Reshaping a minibinder against a Lysobacter amidase immunity protein

The binder covered a mostly helical surface of its target, where exposed aromatic side chains and a methionine lay beside a short polar loop and a rim of charged residues. The target was an amidase immunity protein of the type VI secretion system of Lysobacter, and the binder was a helical miniprotein of 86 residues.

Target sequence: MIRLALLMAALGMATDADATTTEARLTLKKWGLAHCVATHVEGHREPGGAAMAGYFQTGSHQSEEAYRNVRSFFDAWVVERPSVPKLPGTDLSLMTCINAYESPEYEQVVREQDRFL

Starting binder sequence: NLRRIYRRLKRIKRFIKYIGESGDEDFYDFLKATIKFLIKEAEELYEELEEDDDDDDDDDADFAAELKSAIKELQTEAKELLKRLQ

Structure prediction before any mutation:
Amino acid sequence: MIRLALLMAALGMATDADATTTEARLTLKKWGLAHCVATHVEGHREPGGAAMAGYFQTGSHQSEEAYRNVRSFFDAWVVERPSVPKLPGTDLSLMTCINAYESPEYEQVVREQDRFL
Amino acid sequence: NLRRIYRRLKRIKRFIKYIGESGDEDFYDFLKATIKFLIKEAEELYEELEEDDDDDDDDDADFAAELKSAIKELQTEAKELLKRLQ
């Protein structure tokens, strides 16, 4: 009983602090994916733009610089590291966006924006 | 608290400036939706200032009046920018 209560209290405090920063990072991270979809996946400007607006409205970053840095990451990734299809005529732009989103490089970019919280 | 309202207003100003400086027409739907949200947030801040406008502190009243004026100017600028994106 006492050991479980102490563990739950410790997790509660750490979870609250980490959860706030984790939530802010995740919201910005999703904004970046929405940007990639809106910009680089043909025919998805409207739904991607709507997602960008939603993740901006719930975001916690205080400077436009955070969003500019995230946007720049995806714009560079699409040019430098596109997914290359084996079959001619196949469009893998969504896969390119998802690969960028899942990359450790993107994770680092998102963490660097904590200075704007 | 006036400091919290000031911080929220500063965020709105930064994003309006960012949108106005963007030459990227590919994001018109996002920009329009974001400006509408920022205008609504500014109205909420203005209403908060109106509700806090009943104290006797002259320094706070002067600062609050300054913030109200800044919010109105920003909303005008944002609405003009929204029309340009139509």

All structures and changes in binding described here were computed, and none was measured. Each round made one or more replacements in the template, meaning the best design up to that point.

At the start, the binder's first two helices surrounded target Phe56 with Arg11, Phe15, Thr34 and Leu38. Binder Phe30 rested on target Trp31 and Met52, while binder Asp24 and Phe27 met target Arg71.

Round 1 changed Phe15 to Leu in the binder's first helix, where the ring had lain against target Phe56, Ser63, Glu64 and Tyr67. The replacement was predicted to be deleterious and was dropped. The variant could not be placed reliably on the target. Leucine is hydrophobic too, but it probably lacked the reach and flat face needed to span the target's aromatic rings.

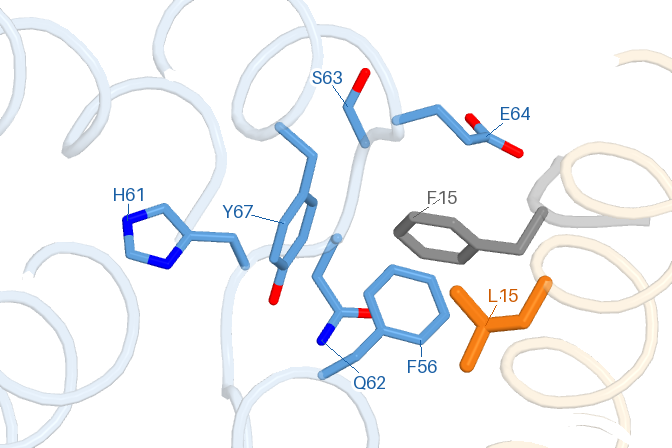
Binder Phe15 to Leu is shown near target Phe56, Ser63, Glu64 and Tyr67, with the old side chain gray, the new one orange and target residues blue. Throughout, dashed lines are the polar contacts of just the one model drawn; only those that persist from model to model count as bonds in the text.

Round 2 combined Asp29 to Phe and Asp52 to Met in the binder's second helix with Ala70 to Glu in its third. None of the old residues had a lasting contact with the target. Together the replacements were predicted to be neutral, and the template stayed. Phe29 now leaned on target Arg45 and Glu46, and binder Tyr18 gained a hydrogen bond to target Arg71, while Met52 and Glu70 found no partner. Added contacts did not by themselves make a better design.

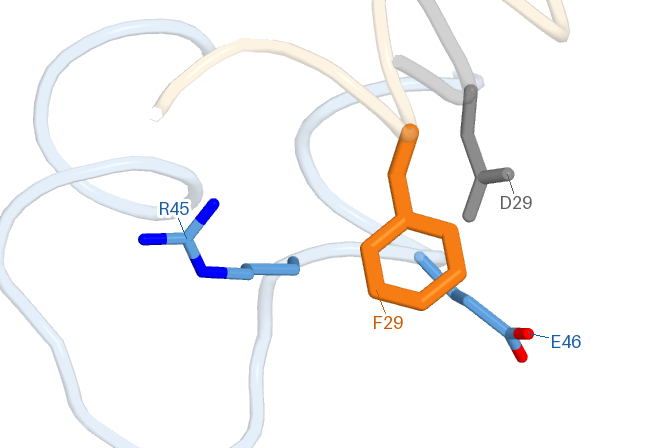
Binder Asp29 to Phe is shown beside target Arg45 and Glu46.

In round 3, binder Phe30 to Ala removed the second-helix ring that had rested on target Trp31 and Met52. This was predicted to be deleterious, so Phe30 remained. No dependable arrangement of the complex emerged. A methyl group presumably left much of that hydrophobic patch uncovered.

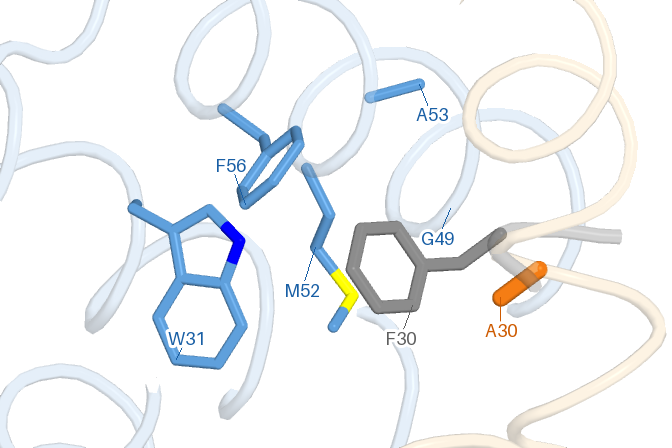
Binder Phe30 to Ala is overlaid on the template's pose, near target Trp31, Met52 and Phe56.

Round 4 tried Leu38 to Ile in the binder's second helix, at a residue that touched target Phe56. The prediction was neutral, and leucine was kept. Isoleucine, which branches closer to the backbone, made no consistent contact, suggesting that this approach to Phe56 had contributed little.

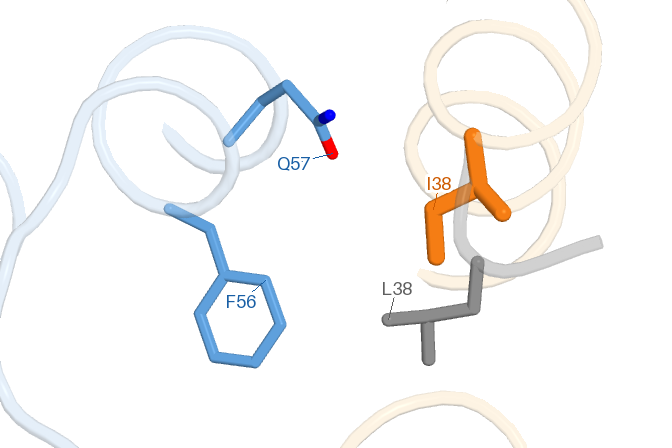
Binder Leu38 to Ile is shown with target Phe56 and Gln57.

Round 5 changed Asp24 to Pro in the loop between the binder's first two helices, where the aspartate formed a salt bridge with target Arg71. Predicted to be deleterious, the replacement was discarded. The binder's position became uncertain. Proline both removes the charge and restricts the backbone, and either effect could have been responsible.

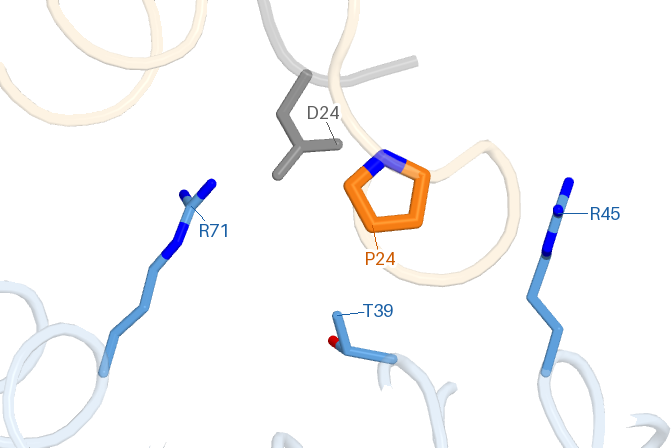
Binder Asp24 to Pro is overlaid on the template's pose, with target Thr39, Arg45 and Arg71.

Round 6 brought together Asp26 to Glu in the binder's loop and Thr34 to Ala and Glu41 to Ser in its second helix. Of the old residues, only Thr34 had a regular partner, target Phe56. The combination was predicted to be beneficial and became the template.

The binder shifted on the target, and Glu26 formed a salt bridge with target Arg71. Ala34 grazed target Ala53, Phe56 and Gln57, while Ser41 had no lasting contact. Binder Tyr6 also reached target Met8, and binder Phe27 reached target Arg68. The longer acid may have reached the arginine more easily, and the smaller residue at 34 may have let the helix settle, but no single replacement could be credited.

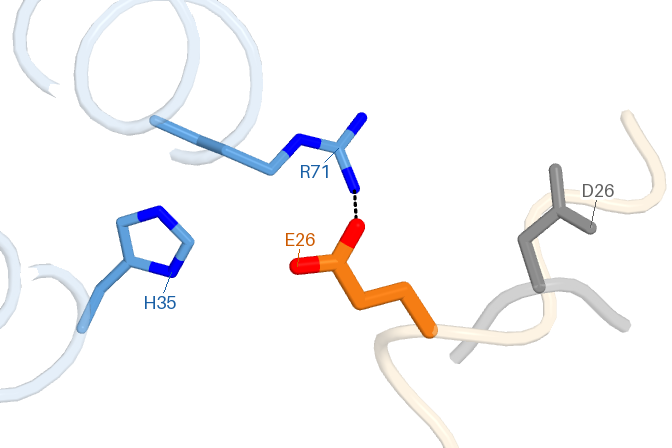
Binder Asp26 to Glu is shown near target His35 and Arg71, with the old binder superimposed on the new pose.

Round 7 made a replacement in each binder helix: Phe15 to Met, Ala34 to Asp and Ser69 to Glu. Phe15 had contacted target Phe56, Gln62, Ser63, Glu64 and Tyr67, Ala34 had brushed the surface around target Ala53, and Ser69 had no partner. The set was predicted to be strongly deleterious and was rejected. It yielded no trustworthy placement. Losing the ring and pushing a charge into a close, largely nonpolar spot were both plausible causes.

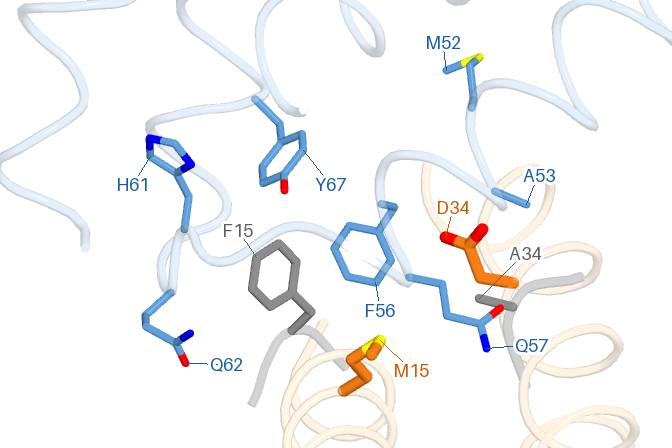
Binder Phe15 to Met and Ala34 to Asp are overlaid on the template's pose, near target Ala53, Phe56, Gln57 and Tyr67.

Round 8 changed Leu2 to Met at the start of the binder's first helix, which touched target Met8 and Leu11. The effect was predicted to be strongly deleterious, and Leu2 stayed. The complex could not be modelled with confidence. The contacts did not explain so large an effect from so mild a replacement.

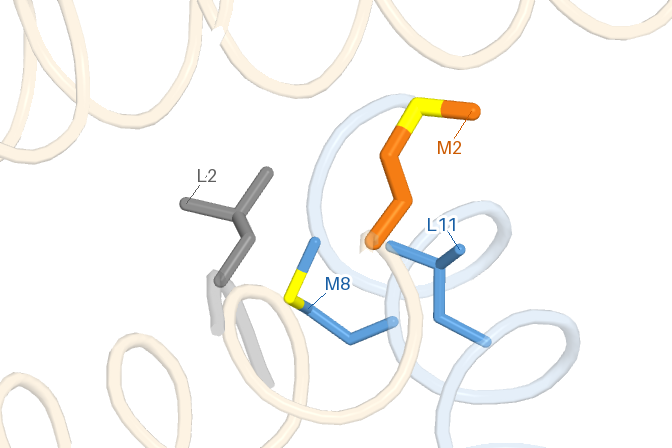
Binder Leu2 to Met is overlaid on the template's pose, beside target Met8 and Leu11.

In round 9, binder Phe30 to Trp enlarged the ring that by then lay against target Trp31, Met52, Ala53 and Phe56. Tryptophan was predicted to be deleterious and was not adopted. It kept those partners except Ala53, while binder Phe27 lost its contact with target Trp31. The bulkier indole may have crowded its neighbour in a space already well filled.

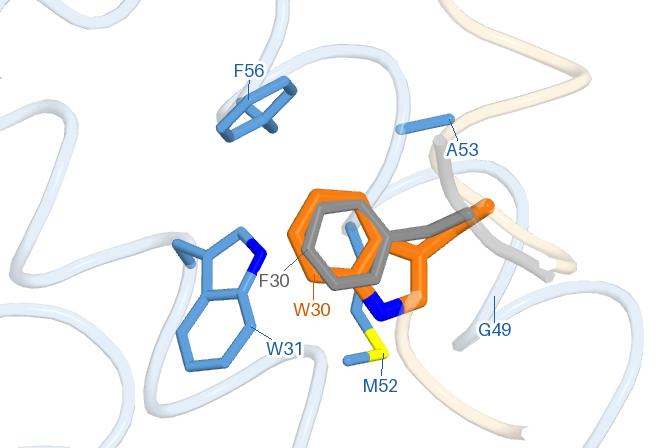
Binder Phe30 to Trp is shown among target Trp31, Met52, Ala53 and Phe56.

Round 10 tested Arg4 to Ala in the binder's first helix, where the arginine only skimmed target Asp16. The replacement was predicted to be neutral, leaving the template unchanged. Ala4 had no partner, binder Tyr6 left target Met8, and binder Arg8 lost its hydrogen bond to the backbone of target Gln57. These contacts apparently mattered little.

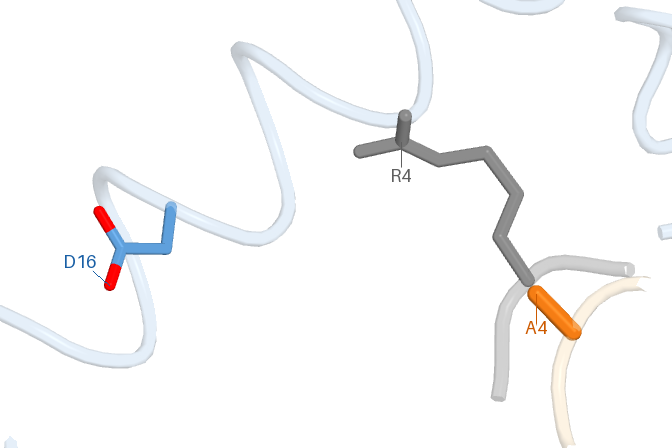
Binder Arg4 to Ala is shown with target Asp16.

Round 11 returned to binder Asp29 to Phe, this time alone, in a template where the aspartate lightly touched target Arg45. It was predicted to be beneficial and was carried forward. The ring lay against target Ala38, Arg45, Gly49 and Met52. Binder Tyr18 gained packing and a hydrogen bond with target Arg68, although binder Glu26 came near the like charge of target Asp75.

Alanine and glycine leave room on a helix surface, and the ring probably filled that room beside the methionine. In round 2 it had reached only target Arg45 and Glu46, so its value seemed to depend on the shifted pose or on the accompanying replacements.

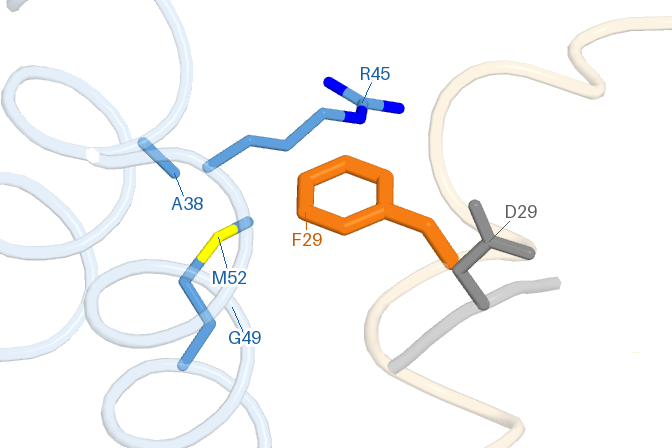
Binder Asp29 to Phe is shown with target Ala38, Arg45, Gly49 and Met52.

Round 12 changed binder Phe30 to Leu, where the ring covered target Trp31, Met52 and Phe56. The prediction was strongly deleterious, and the template stood. No convincing bound arrangement was found. With alanine, tryptophan and leucine all disfavored, this site appeared to need both the size and the flat shape of phenylalanine.

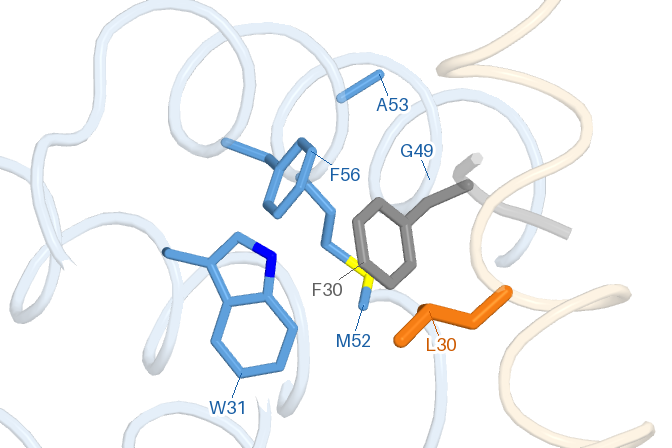
Binder Phe30 to Leu is overlaid on the template's pose, near target Trp31, Met52 and Phe56.

Round 13 made Ile19 to Met at a position in the binder's first helix that had no regular target contact. This was predicted to be neutral and was not retained. Met19 reached target Glu64 and binder Ala34 engaged target Gln57, but binder Tyr18 lost its contacts with target Glu64 and Arg68. The gains and losses may have cancelled.

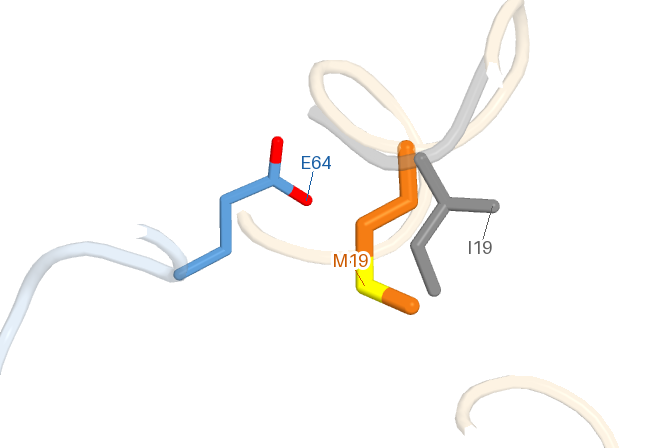
Binder Ile19 to Met is shown beside target Glu64, with the old binder superimposed on the new pose.

In round 14, binder Phe15 to Asn put a small amide in place of the ring that met target Phe56, Ser63, Glu64 and Tyr67. Asparagine was predicted to be strongly deleterious and was rejected. It touched target Phe56 and hydrogen bonded to the backbone of target Gln57, but the binder moved, and its Arg8 and Arg11 lost hydrogen bonds to the target backbone. As with leucine, the likely problem was the loss of a broad ring reaching across to target Tyr67.

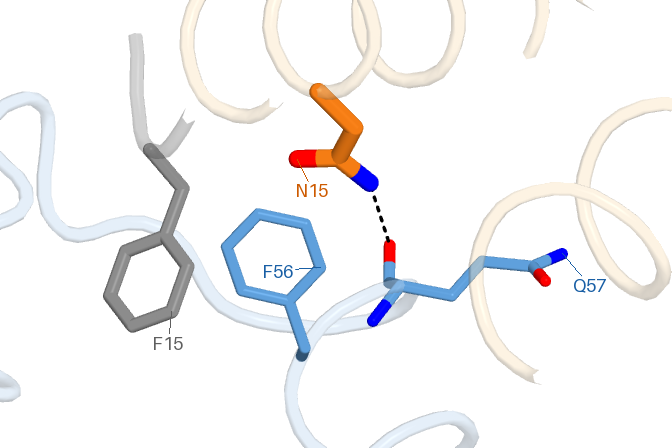
Binder Phe15 to Asn is shown near target Phe56 and Gln57, with the old binder superimposed on the new pose.

Round 15 combined Arg11 to Tyr in the binder's first helix with Phe27 to Tyr and Phe29 to Tyr in its second. Arg11 had hydrogen bonded to target Tyr67 and to the backbone of target Phe56 and His61. Phe27 had lain against target Trp31, Tyr67, Arg68 and Arg71, and Phe29 against the patch around target Gly49. The combination was predicted to be strongly deleterious and was set aside.

In a shifted pose, Tyr11 touched target Phe56, Gln62 and Ser63 without arginine's hydrogen bonds. Tyr27 hydrogen bonded to target His35 and Arg71, and Tyr29 moved to target Arg45 and Glu46. The missing guanidinium donors or the cost of burying new hydroxyls could have been responsible, but these effects were not separated.

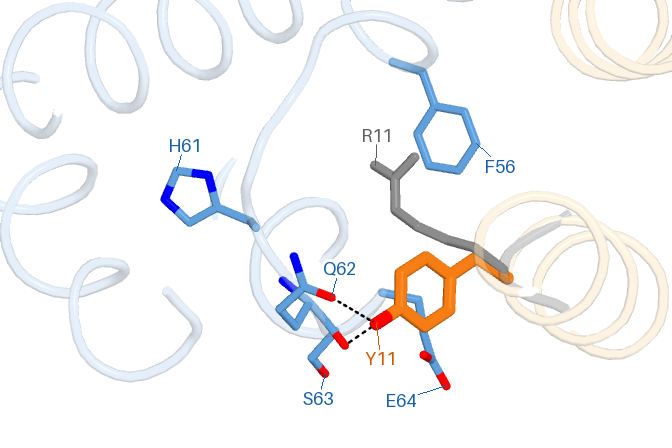
Binder Arg11 to Tyr is shown near target Phe56, His61, Gln62 and Ser63, with the old binder superimposed on the new pose.

Round 16 changed Arg8 to Thr in the binder's first helix, where arginine lay along target Gln57 and hydrogen bonded to its backbone. Predicted to be beneficial, threonine entered the template. It made only light contact with target Phe56 and Gln57. Elsewhere, binder Phe29 reached target Thr39, binder Phe30 regained target Ala53, and binder Ser41 hydrogen bonded to target Gln57, though some contacts around target Arg68 and Arg71 were lost. A shorter side chain here may have let the second helix sit more closely.

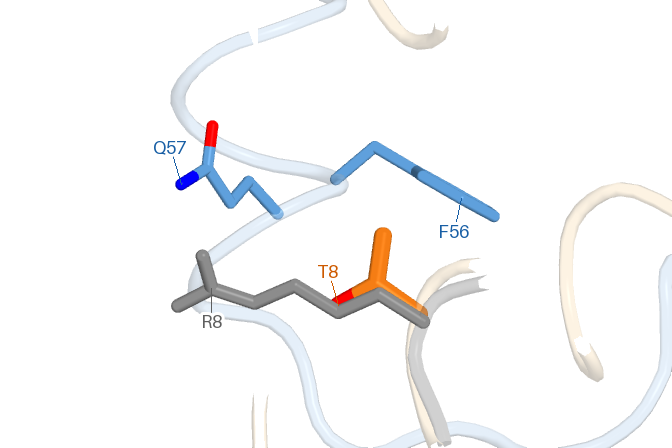
Binder Arg8 to Thr is shown near target Phe56 and Gln57, with the old binder superimposed on the new pose.

Round 17 tried Phe37 to Leu in the binder's second helix, where the ring covered target Ala50, Ala53 and Gly54. The replacement was predicted to be beneficial and was kept. Leu37 sat against target Ala53 and Gln57, and binder Thr8 now pressed on that glutamine as well. Leucine probably fitted this shallow surface more comfortably than the larger, rigid ring.

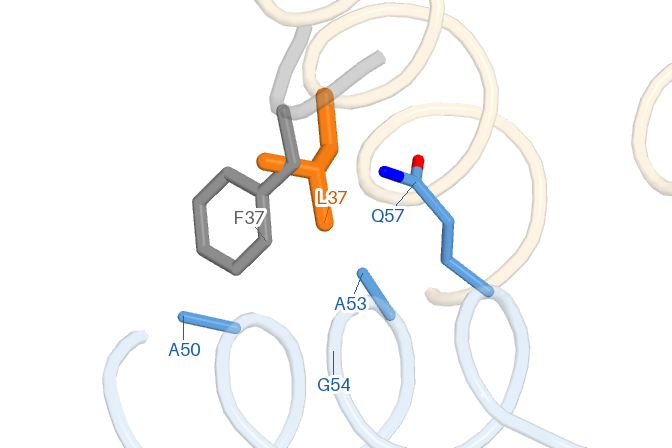
Binder Phe37 to Leu is shown with target Ala50, Ala53, Gly54 and Gln57.

In round 18, Ile12 to Ala shortened a side chain in the binder's first helix that touched target Phe56. The prediction was deleterious, so Ile12 remained. Alanine still met Phe56, and the binder's first helix gained contacts with target Met8 and Asp16. However, binder Phe29 left target Thr39 and binder Leu37 left target Ala53. Isoleucine's bulk may have helped to position the second helix.

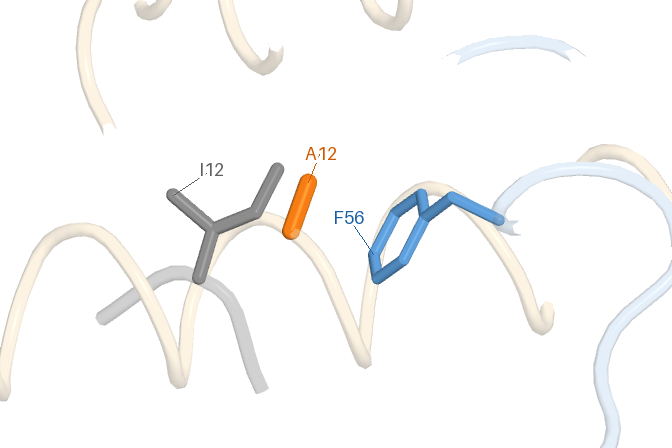
Binder Ile12 to Ala is shown beside target Phe56.

Round 19 tested Ala70 to Glu alone, at a position in the binder's third helix with no lasting target contact. It was predicted to be neutral, and the template was retained. Glu70 also found no partner. Contacts changed elsewhere, including gains for binder Arg11 and Phe15 and loss of the salt bridge from binder Glu26 to target Arg71, apparently with little net effect.

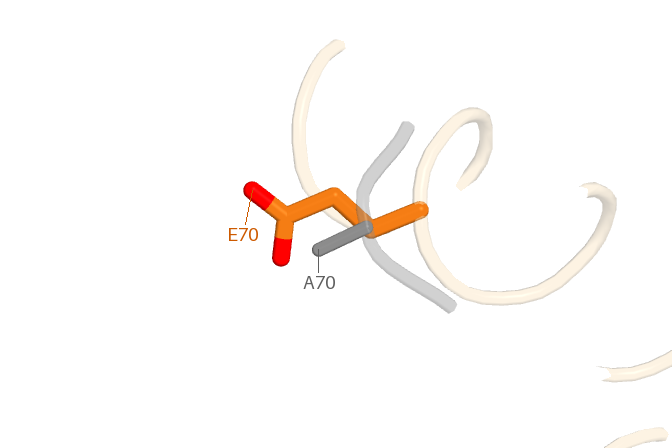
Binder Ala70 to Glu is shown with no target residue near enough to draw.

The best design was therefore the template from round 17, carrying Arg8 to Thr, Asp26 to Glu, Asp29 to Phe, Thr34 to Ala, Phe37 to Leu and Glu41 to Ser. Together these were predicted to be strongly beneficial relative to the start, and the interface was modelled with confidence.

Final binder sequence: NLRRIYRTLKRIKRFIKYIGESGDEEFYFFLKAAIKLLIKSAEELYEELEEDDDDDDDDDADFAAELKSAIKELQTEAKELLKRLQ

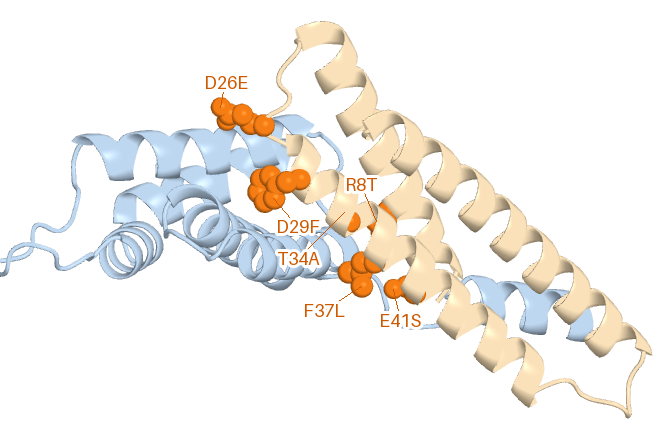
The whole final complex is shown with the target pale blue, the binder pale orange and the side chains that differ from the start as orange spheres.

The predictions favored a binder that covered the target's Trp31, Met52, Phe56 and Tyr67 with well-fitted rings. Phenylalanine at binder positions 15 and 30 outperformed every alternative tried, supported by Ile12 and Phe27, and a further phenylalanine at 29 extended the cover toward target Ala38 and Gly49. Around this core, the favored design used binder Arg11 to hydrogen bond to the target backbone, and acids at binder positions 24 and 26 to pair with target Arg71. Near target Ala53 and Gln57, the predictions preferred smaller side chains: threonine at binder position 8 and leucine at 37, along with alanine at 34 and serine at 41, which had been introduced only as part of a group.

The predictions argued against shrinking binder Phe15 or Ile12, resizing Phe30, putting proline at 24 or exchanging Leu2 for methionine. The combinations containing aspartate at 34 or tyrosines at 11, 27 and 29 were also disfavored, while the replacements tried at binder positions 4, 19, 38 and 70 offered no predicted gain.